The target is a DMP19 family protein from Faecalibacillus, or possibly one domain of it.

Target sequence: MYLRLCDLCEYGYELDQINDYQINFWLVYNFNGETGNGGVEQFLYNCHDQVDITLQTLQDVHLENSTRYLAESKEICPEKIEMYSNDEITEKLNQKDDTYYDESERECNTFLLQYLKENKEHFMKES

Starting nanobody, numbered sequentially rather than by an antibody scheme: EVQLVESGGGLVQAGGSLRLSCVASGIPFNGILLAWYRQPPGNERDWVATITPNKGAYADSVKGRFTVSRDNAKNTLYLQMNSLEPEDTATYYCWDKANQIWGQGTLVTVSS

Co-folded model of the target and the binder:
Amino acid sequence: MYLRLCDLCEYGYELDQINDYQINFWLVYNFNGETGNGGVEQFLYNCHDQVDITLQTLQDVHLENSTRYLAESKEICPEKIEMYSNDEITEKLNQKDDTYYDESERECNTFLLQYLKENKEHFMKES
Amino acid sequence: EVQLVESGGGLVQAGGSLRLSCVASGIPFNGILLAWYRQPPGNERDWVATITPNKGAYADSVKGRFTVSRDNAKNTLYLQMNSLEPEDTATYYCWDKANQIWGQGTLVTVSS
Repeated sequence: MYLRLCDLCEYGYELDQINDYQINFWLVYNFNGETGNGGVEQFLYNCHDQVDITLQTLQDVHLENSTRYLAESKEICPEKIEMYSNDEITEKLNQKDDTYYDESERECNTFLLQYLKENKEHFMKES
Repeated sequence: EVQLVESGGGLVQAGGSLRLSCVASGIPFNGILLAWYRQPPGNERDWVATITPNKGAYADSVKGRFTVSRDNAKNTLYLQMNSLEPEDTATYYCWDKANQIWGQGTLVTVSS
């Protein structure tokens, strides 16, 4: 395969012909990775500039559990604040992290594998 | 070598408009995620707007007033700023997430 998944995940000159399939894949991949590493509070803080774009993408690719999880988490903490600066917000978001492991993580992992397999031609470079 | 250069800043009266440009050089302009940030005097950089090839999003403080767009043929990212307020006074930066690079910034001053 001309384009490796690790190259897609890093961005840069190697990512010629960035298309809608690759963008959808990466946004779900990044959401899943950030949330799995530090909970949804980490995603909301570190990736503040892509929360709305990510939510649109989860909706577009029909990841219903992940869409609800992020939408509800955004309602709890709609503005960028320093992580762990508000105990009430952190506690509410930690409750959502329990939901992440049981619903959203499985949904995202299944989607990423299936999406790549079903759309293989869109992840290969011509050359 | 990838470089981003912002332009179009200046002094403008409240209620006025400006259009900022960010020109990329050194590579084709094909990043997945491009953004505008701004840094008010004495403060941290704040997110303003993000664009992918097919989607855009805005900070609540600028939603409805600012529009981000791109012209890939010119390797240029734009920020159209309307109904400017004194609180919009800042140095504006473009950001290419894929290459992890910032532009030099362009100063926008909105007088009341």

Every structure and outcome here is a computed prediction, and none rests on a binding measurement.

The binder's A98, in CDR3, has no lasting contact with the target. What does the mutation A98D do?

Prediction: The candidate is expected to reduce affinity sharply, and it cannot be placed reliably on the target. The added negative charge may be unwelcome near the target's E10.

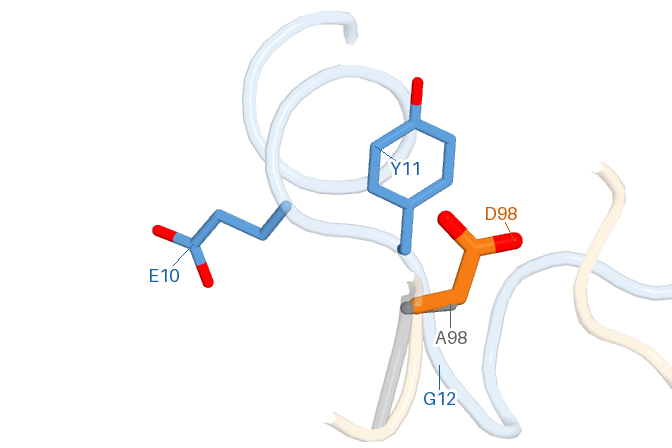
A98D overlaid on the earlier pose near target E10, Y11 and G12, with the old side chain gray, the new one orange and target residues blue. In every panel, a dashed line is a polar contact in that particular model; the text follows the consensus of the predictions, so the two can differ.

In CDR1, the binder's I32 rests against target I18 and I23, while K97 in CDR3 hydrogen-bonds to target Q50. How do I32V and K97N fare together?

Prediction: The pair underperforms badly in silico, leaving the binding mode uncertain. Both side chains shorten and may fall short of their partners, but either could be responsible.

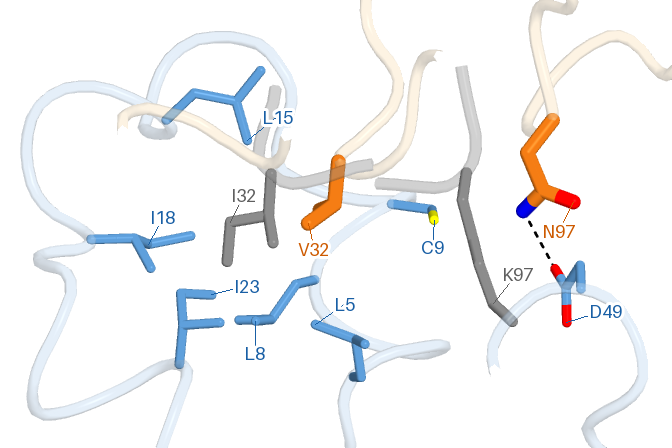
I32V and K97N, with target residues including I18, I23 and D49.

The binder's A57, in CDR2, lies against I53 on a target helix. What follows from A57V?

Prediction: Binding is predicted to be much weaker, with no dependable pose. There may be too little room for a branched side chain.

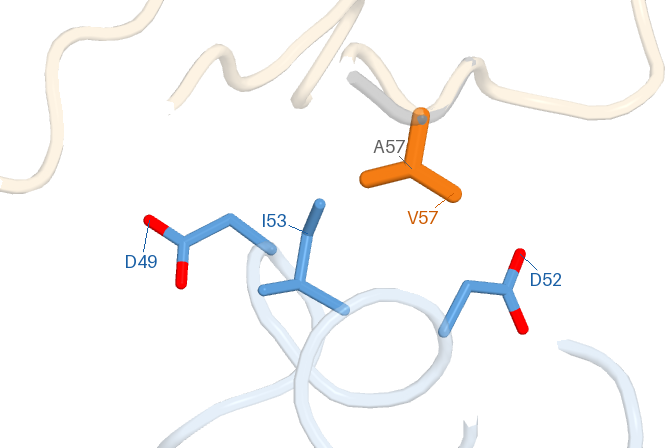
A57V overlaid on the earlier pose beside target D49, D52 and I53.

The binder's K55, in CDR2, touches target I53 and Q56 and forms a salt bridge with D60. What if K55H is combined with A98L, at the contact-free CDR3 position?

Prediction: This candidate underperforms by a wide margin in silico and finds no convincing placement. Histidine, shorter and mostly neutral, probably gives up the salt bridge, though the leucine could also contribute.

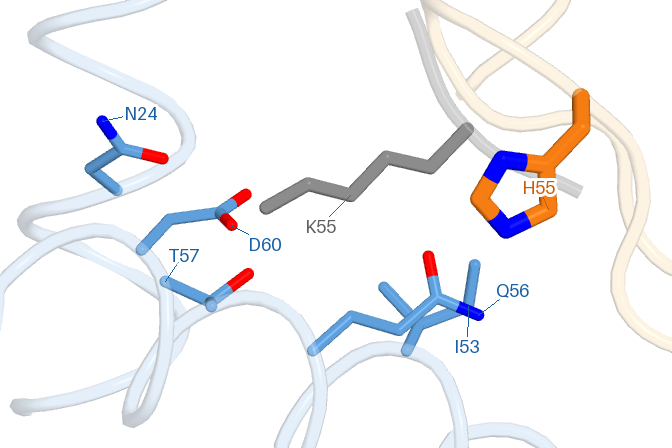
K55H overlaid on the earlier pose near target I53, Q56 and D60.

Also in CDR2, T50 hydrogen-bonds to the backbone of target D49, and G56 grazes target I53 and Q56. What is the effect of T50R with G56L?

Prediction: A large drop in affinity is expected, and the pose is unresolved. Arginine may be too long to preserve threonine's close hydrogen bond, but the mutations cannot be judged separately.

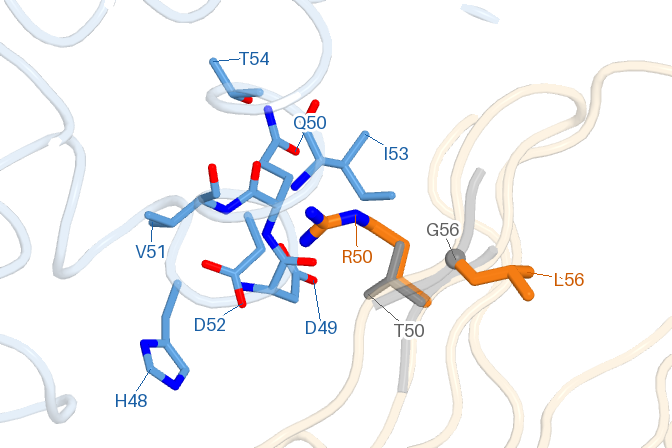
T50R and G56L overlaid on the earlier pose along target H48 to T54.

The binder's T52, in CDR2, contacts two target isoleucines, I23 and I53. How does T52G compare?

Prediction: It is predicted to bind far more weakly, without a trustworthy pose. Removing the side chain probably leaves a gap against these hydrophobic residues.

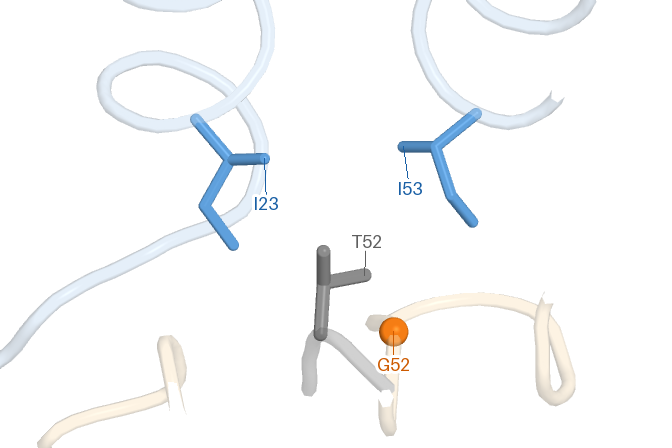
T52G overlaid on the earlier pose with target I23 and I53.

N54, in the binder's CDR2, leans on target D20 and hydrogen-bonds to it. What does N54D bring?

Prediction: The mutation is expected to reduce affinity greatly, and no reliable complex emerges. It replaces a hydrogen-bond donor with a negative charge, which D20 would likely repel.

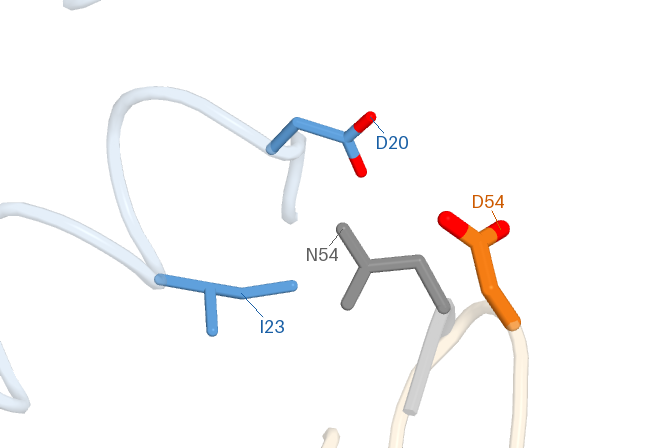
N54D overlaid on the earlier pose near target D20 and I23.

What happens when the binder's T52, against target I23 and I53, undergoes the mutation T52V?

Prediction: The candidate outperforms the starting design in silico and becomes the running best. Valine keeps both contacts and the pose adjusts, bringing binder I32 against target L5 and binder W95 into a hydrogen bond with target D49. Swapping a hydroxyl for a methyl retains the bulk that glycine lacked and probably suits the isoleucines better.

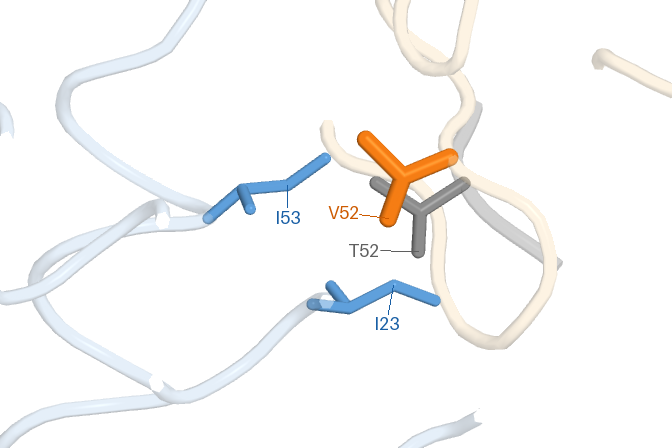
T52V with target I23 and I53.

In CDR1, the binder's N30 only brushes target C9, while N54 bonds to target D20. Do N30D and N54G help or hurt?

Prediction: Together they are predicted to bind more weakly than the running best. D30 skims target L15, and G54 scarcely reaches D20. Binder I32 gains contact with target L15, and binder L33 and K97 with target D49, but framework Y37 loses its hydrogen bond to D49. The lost bonds may outweigh the gains, though neither mutation is isolated.

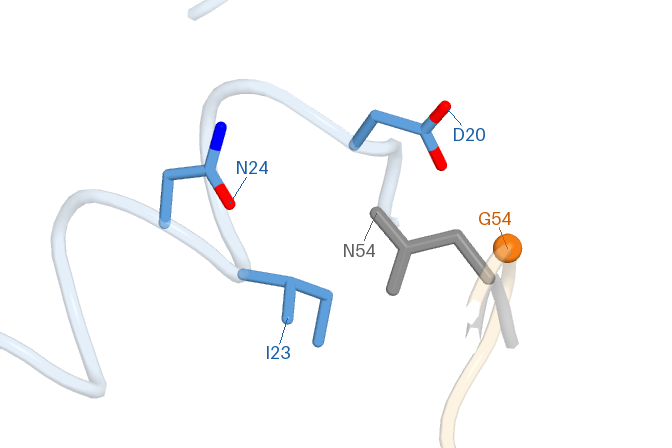
N54G near target D20, I23 and N24.

The binder's A35, assigned to CDR1, makes no consistent target contact. What comes of A35G?

Prediction: It falls far below the running best in silico. Glycine makes no contact either, yet the pose moves, and binder I32 and Y37 lose their packing against target L5 and D49, respectively. Alanine may help support the binding surface.

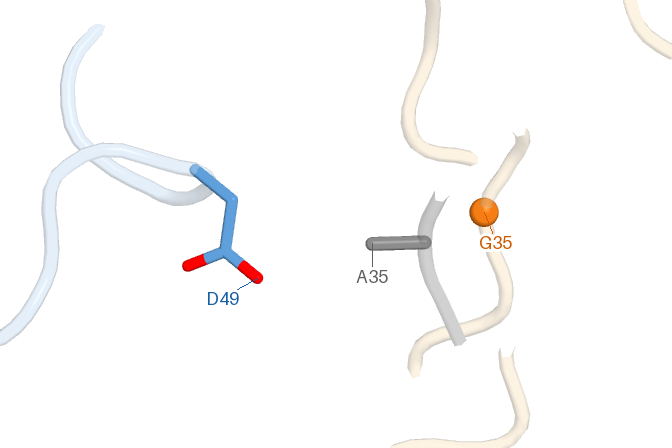
A35G near target D49.

The binder's G31, in CDR1, holds no contact, and G56 just grazes target I53 and Q56. How does the pair G31P and G56V perform?

Prediction: It is expected to enhance affinity and joins T52V in the running best. P31 lightly meets target I18, while V56 keeps glycine's faint contacts. In the shifted pose, binder K55 gains target T57, while binder I32 leaves target L5 and framework W47 leaves target H48. Replacing flexible glycines may steady the loops, but the credit cannot be divided.

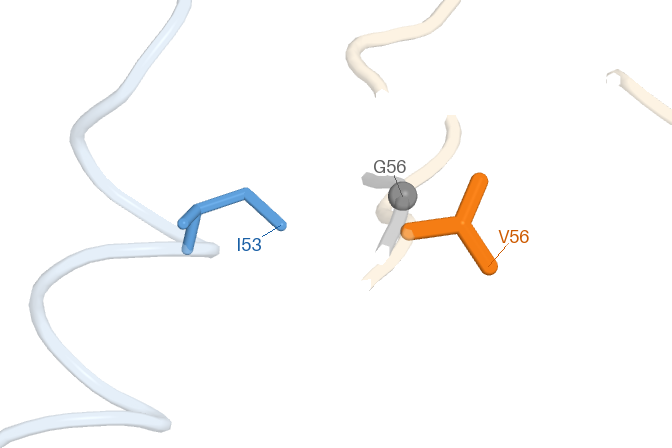
G56V beside target I53.

The binder's A57 now sits against target D52 and I53. What does A57W do there?

Prediction: Much weaker binding is predicted, and the placement becomes uncertain. As with valine, the likely trouble is crowding against the target helix.

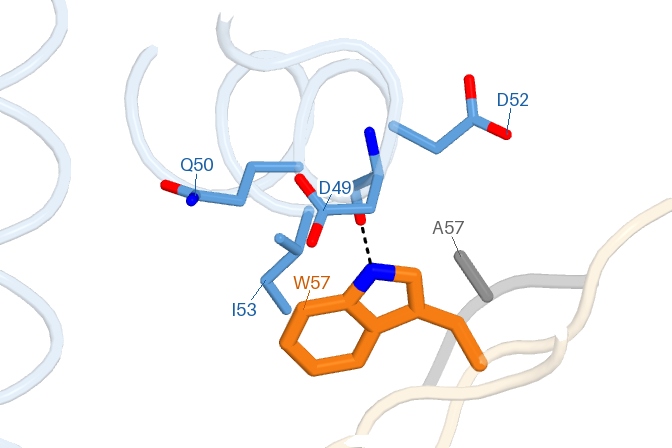
A57W with target D49, Q50, D52 and I53.

The binder's P31 lightly touches target I18, and N99 in CDR3 has no stable partner. What about P31L with N99V?

Prediction: The candidate underperforms heavily in silico. Neither new residue holds a target contact, and binder T50 loses its packing against target I53. Proline's rigidity may be missed, although valine could share the blame.

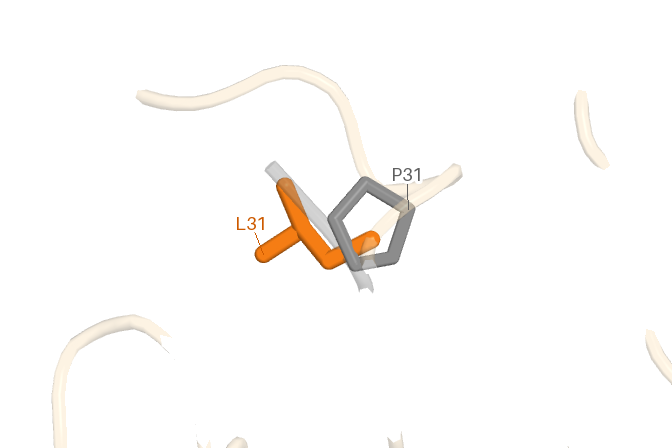
P31L, with no target residue near enough to show.

How does the binder respond to A35R, where alanine has no regular target partner?

Prediction: Affinity is expected to fall steeply, and no credible pose is found. Taken with the glycine result, this suggests a snug site suited to alanine's size.

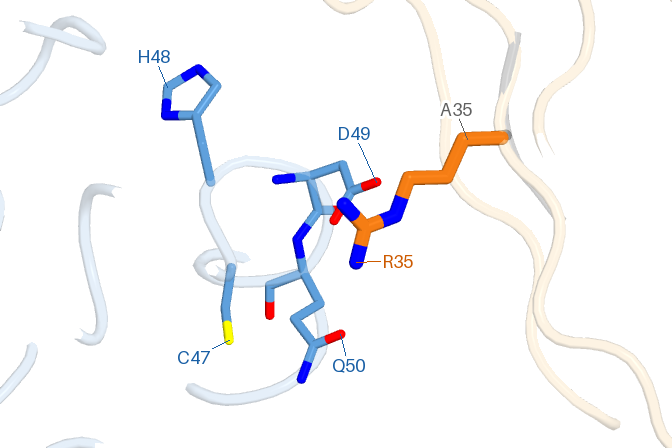
A35R overlaid on the earlier pose near target C47 to Q50.

The binder's P53, in CDR2, nestles against target I18 and I23. What is the result of P53R?

Prediction: It is predicted to bind more weakly than the running best. Arginine hydrogen-bonds to the target's I18 backbone, touches N19, D20 and I23, and forms a salt bridge with D20. Binder I32 and K55 gain target C9 and L27, respectively, but N54 loses its packing on target D20, and K55 on target Q56 and T57. Proline may hold CDR2 in a shape worth more than the new bonds.

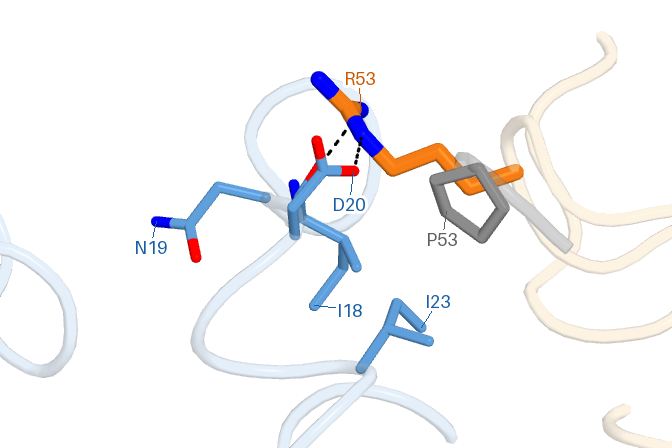
P53R with target I18, N19, D20 and I23.

In CDR1, the binder's L33 lies against target Q50. Does L33H change matters?

Prediction: It underperforms severely in silico. Histidine still touches Q50, so the contacts do not explain the decline. A rigid, polar ring may simply fit less well than leucine.

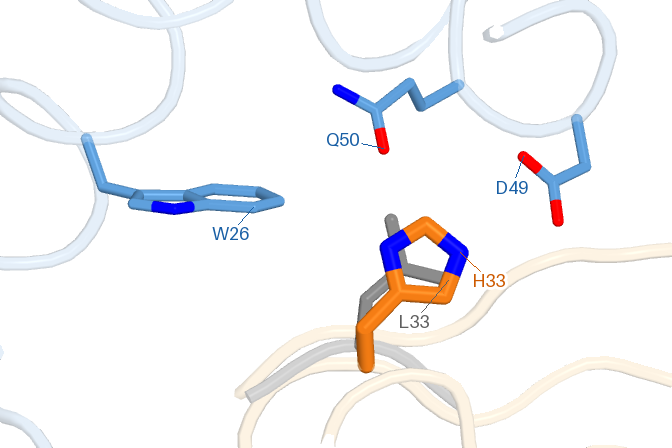
L33H near target W26, D49 and Q50.

The binder's N99 still has no stable target contact. What does N99R do?

Prediction: This candidate is predicted to bind more tightly and becomes the running best. Arginine just reaches target Y13, and binder P31 gains contact with target Q17. These small changes explain little, though a long, positive side chain may suit this acidic target.

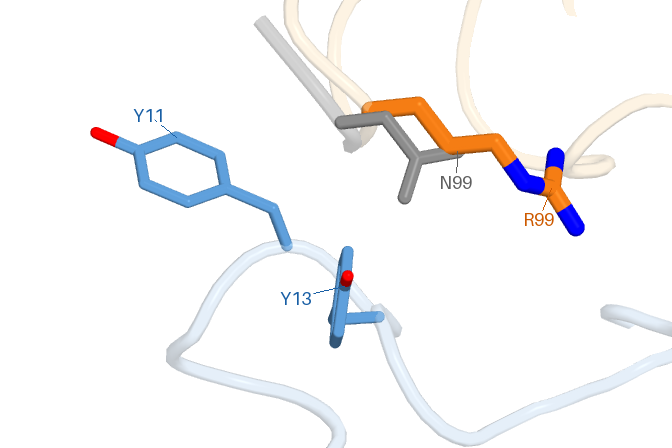
N99R near target Y11 and Y13.

With the binder's A57 resting on target I53, how does A57Q fare?

Prediction: It is expected to reduce affinity substantially, with the pose left in doubt. Branched, aromatic and polar replacements all fare poorly here, pointing to size as the limit.

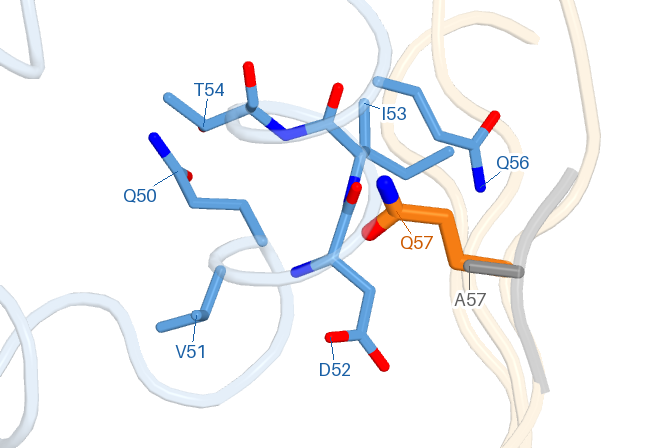
A57Q overlaid on the earlier pose near target D52, I53 and Q56.

The best design overall carries G31P, T52V, G56V and N99R. It is predicted to bind far more tightly than the start, with a confidently modelled interface.

Final sequence: EVQLVESGGGLVQAGGSLRLSCVASGIPFNPILLAWYRQPPGNERDWVATIVPNKVAYADSVKGRFTVSRDNAKNTLYLQMNSLEPEDTATYYCWDKARQIWGQGTLVTVSS

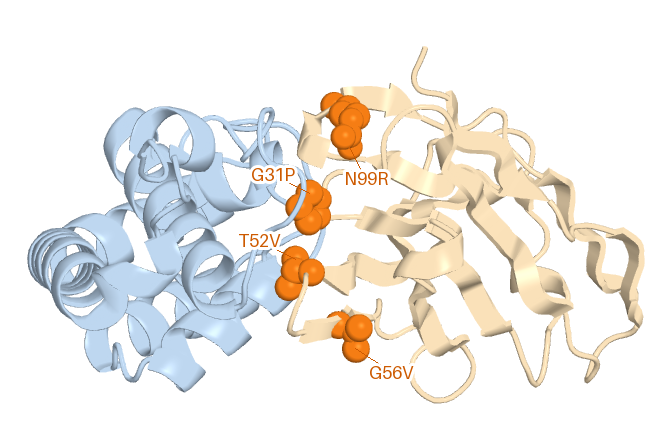
The final complex, with the target pale blue, the binder pale orange and the changed side chains as orange spheres.

The predictions favor a binder that covers the target's hydrophobic I18, I23 and I53 with compact nonpolar side chains: P31 and I32 in CDR1, and V52, P53 and A57 in CDR2. Binder I32 also reaches target Y11 and W26, and L33 rests on target Q50.

Around this core, they favor hydrogen-bond donors and positive charges. Target D49 takes hydrogen bonds from binder Y37 and T50, packing from W47 and a salt bridge from K97. Binder N54 lies against target D20 and bonds to N24, while K55 bonds to target N24 and T57 and pairs with D60. Arginine is favored at binder position 99, and P31 and V56 are supported as a pair.

On the binder, the predictions argue against acids at 54 or 98, anything larger than alanine at 57, glycine at 52, histidine at 33, and shrinking or enlarging A35. They also disfavor trading P53 for arginine, even though it brings a new salt bridge.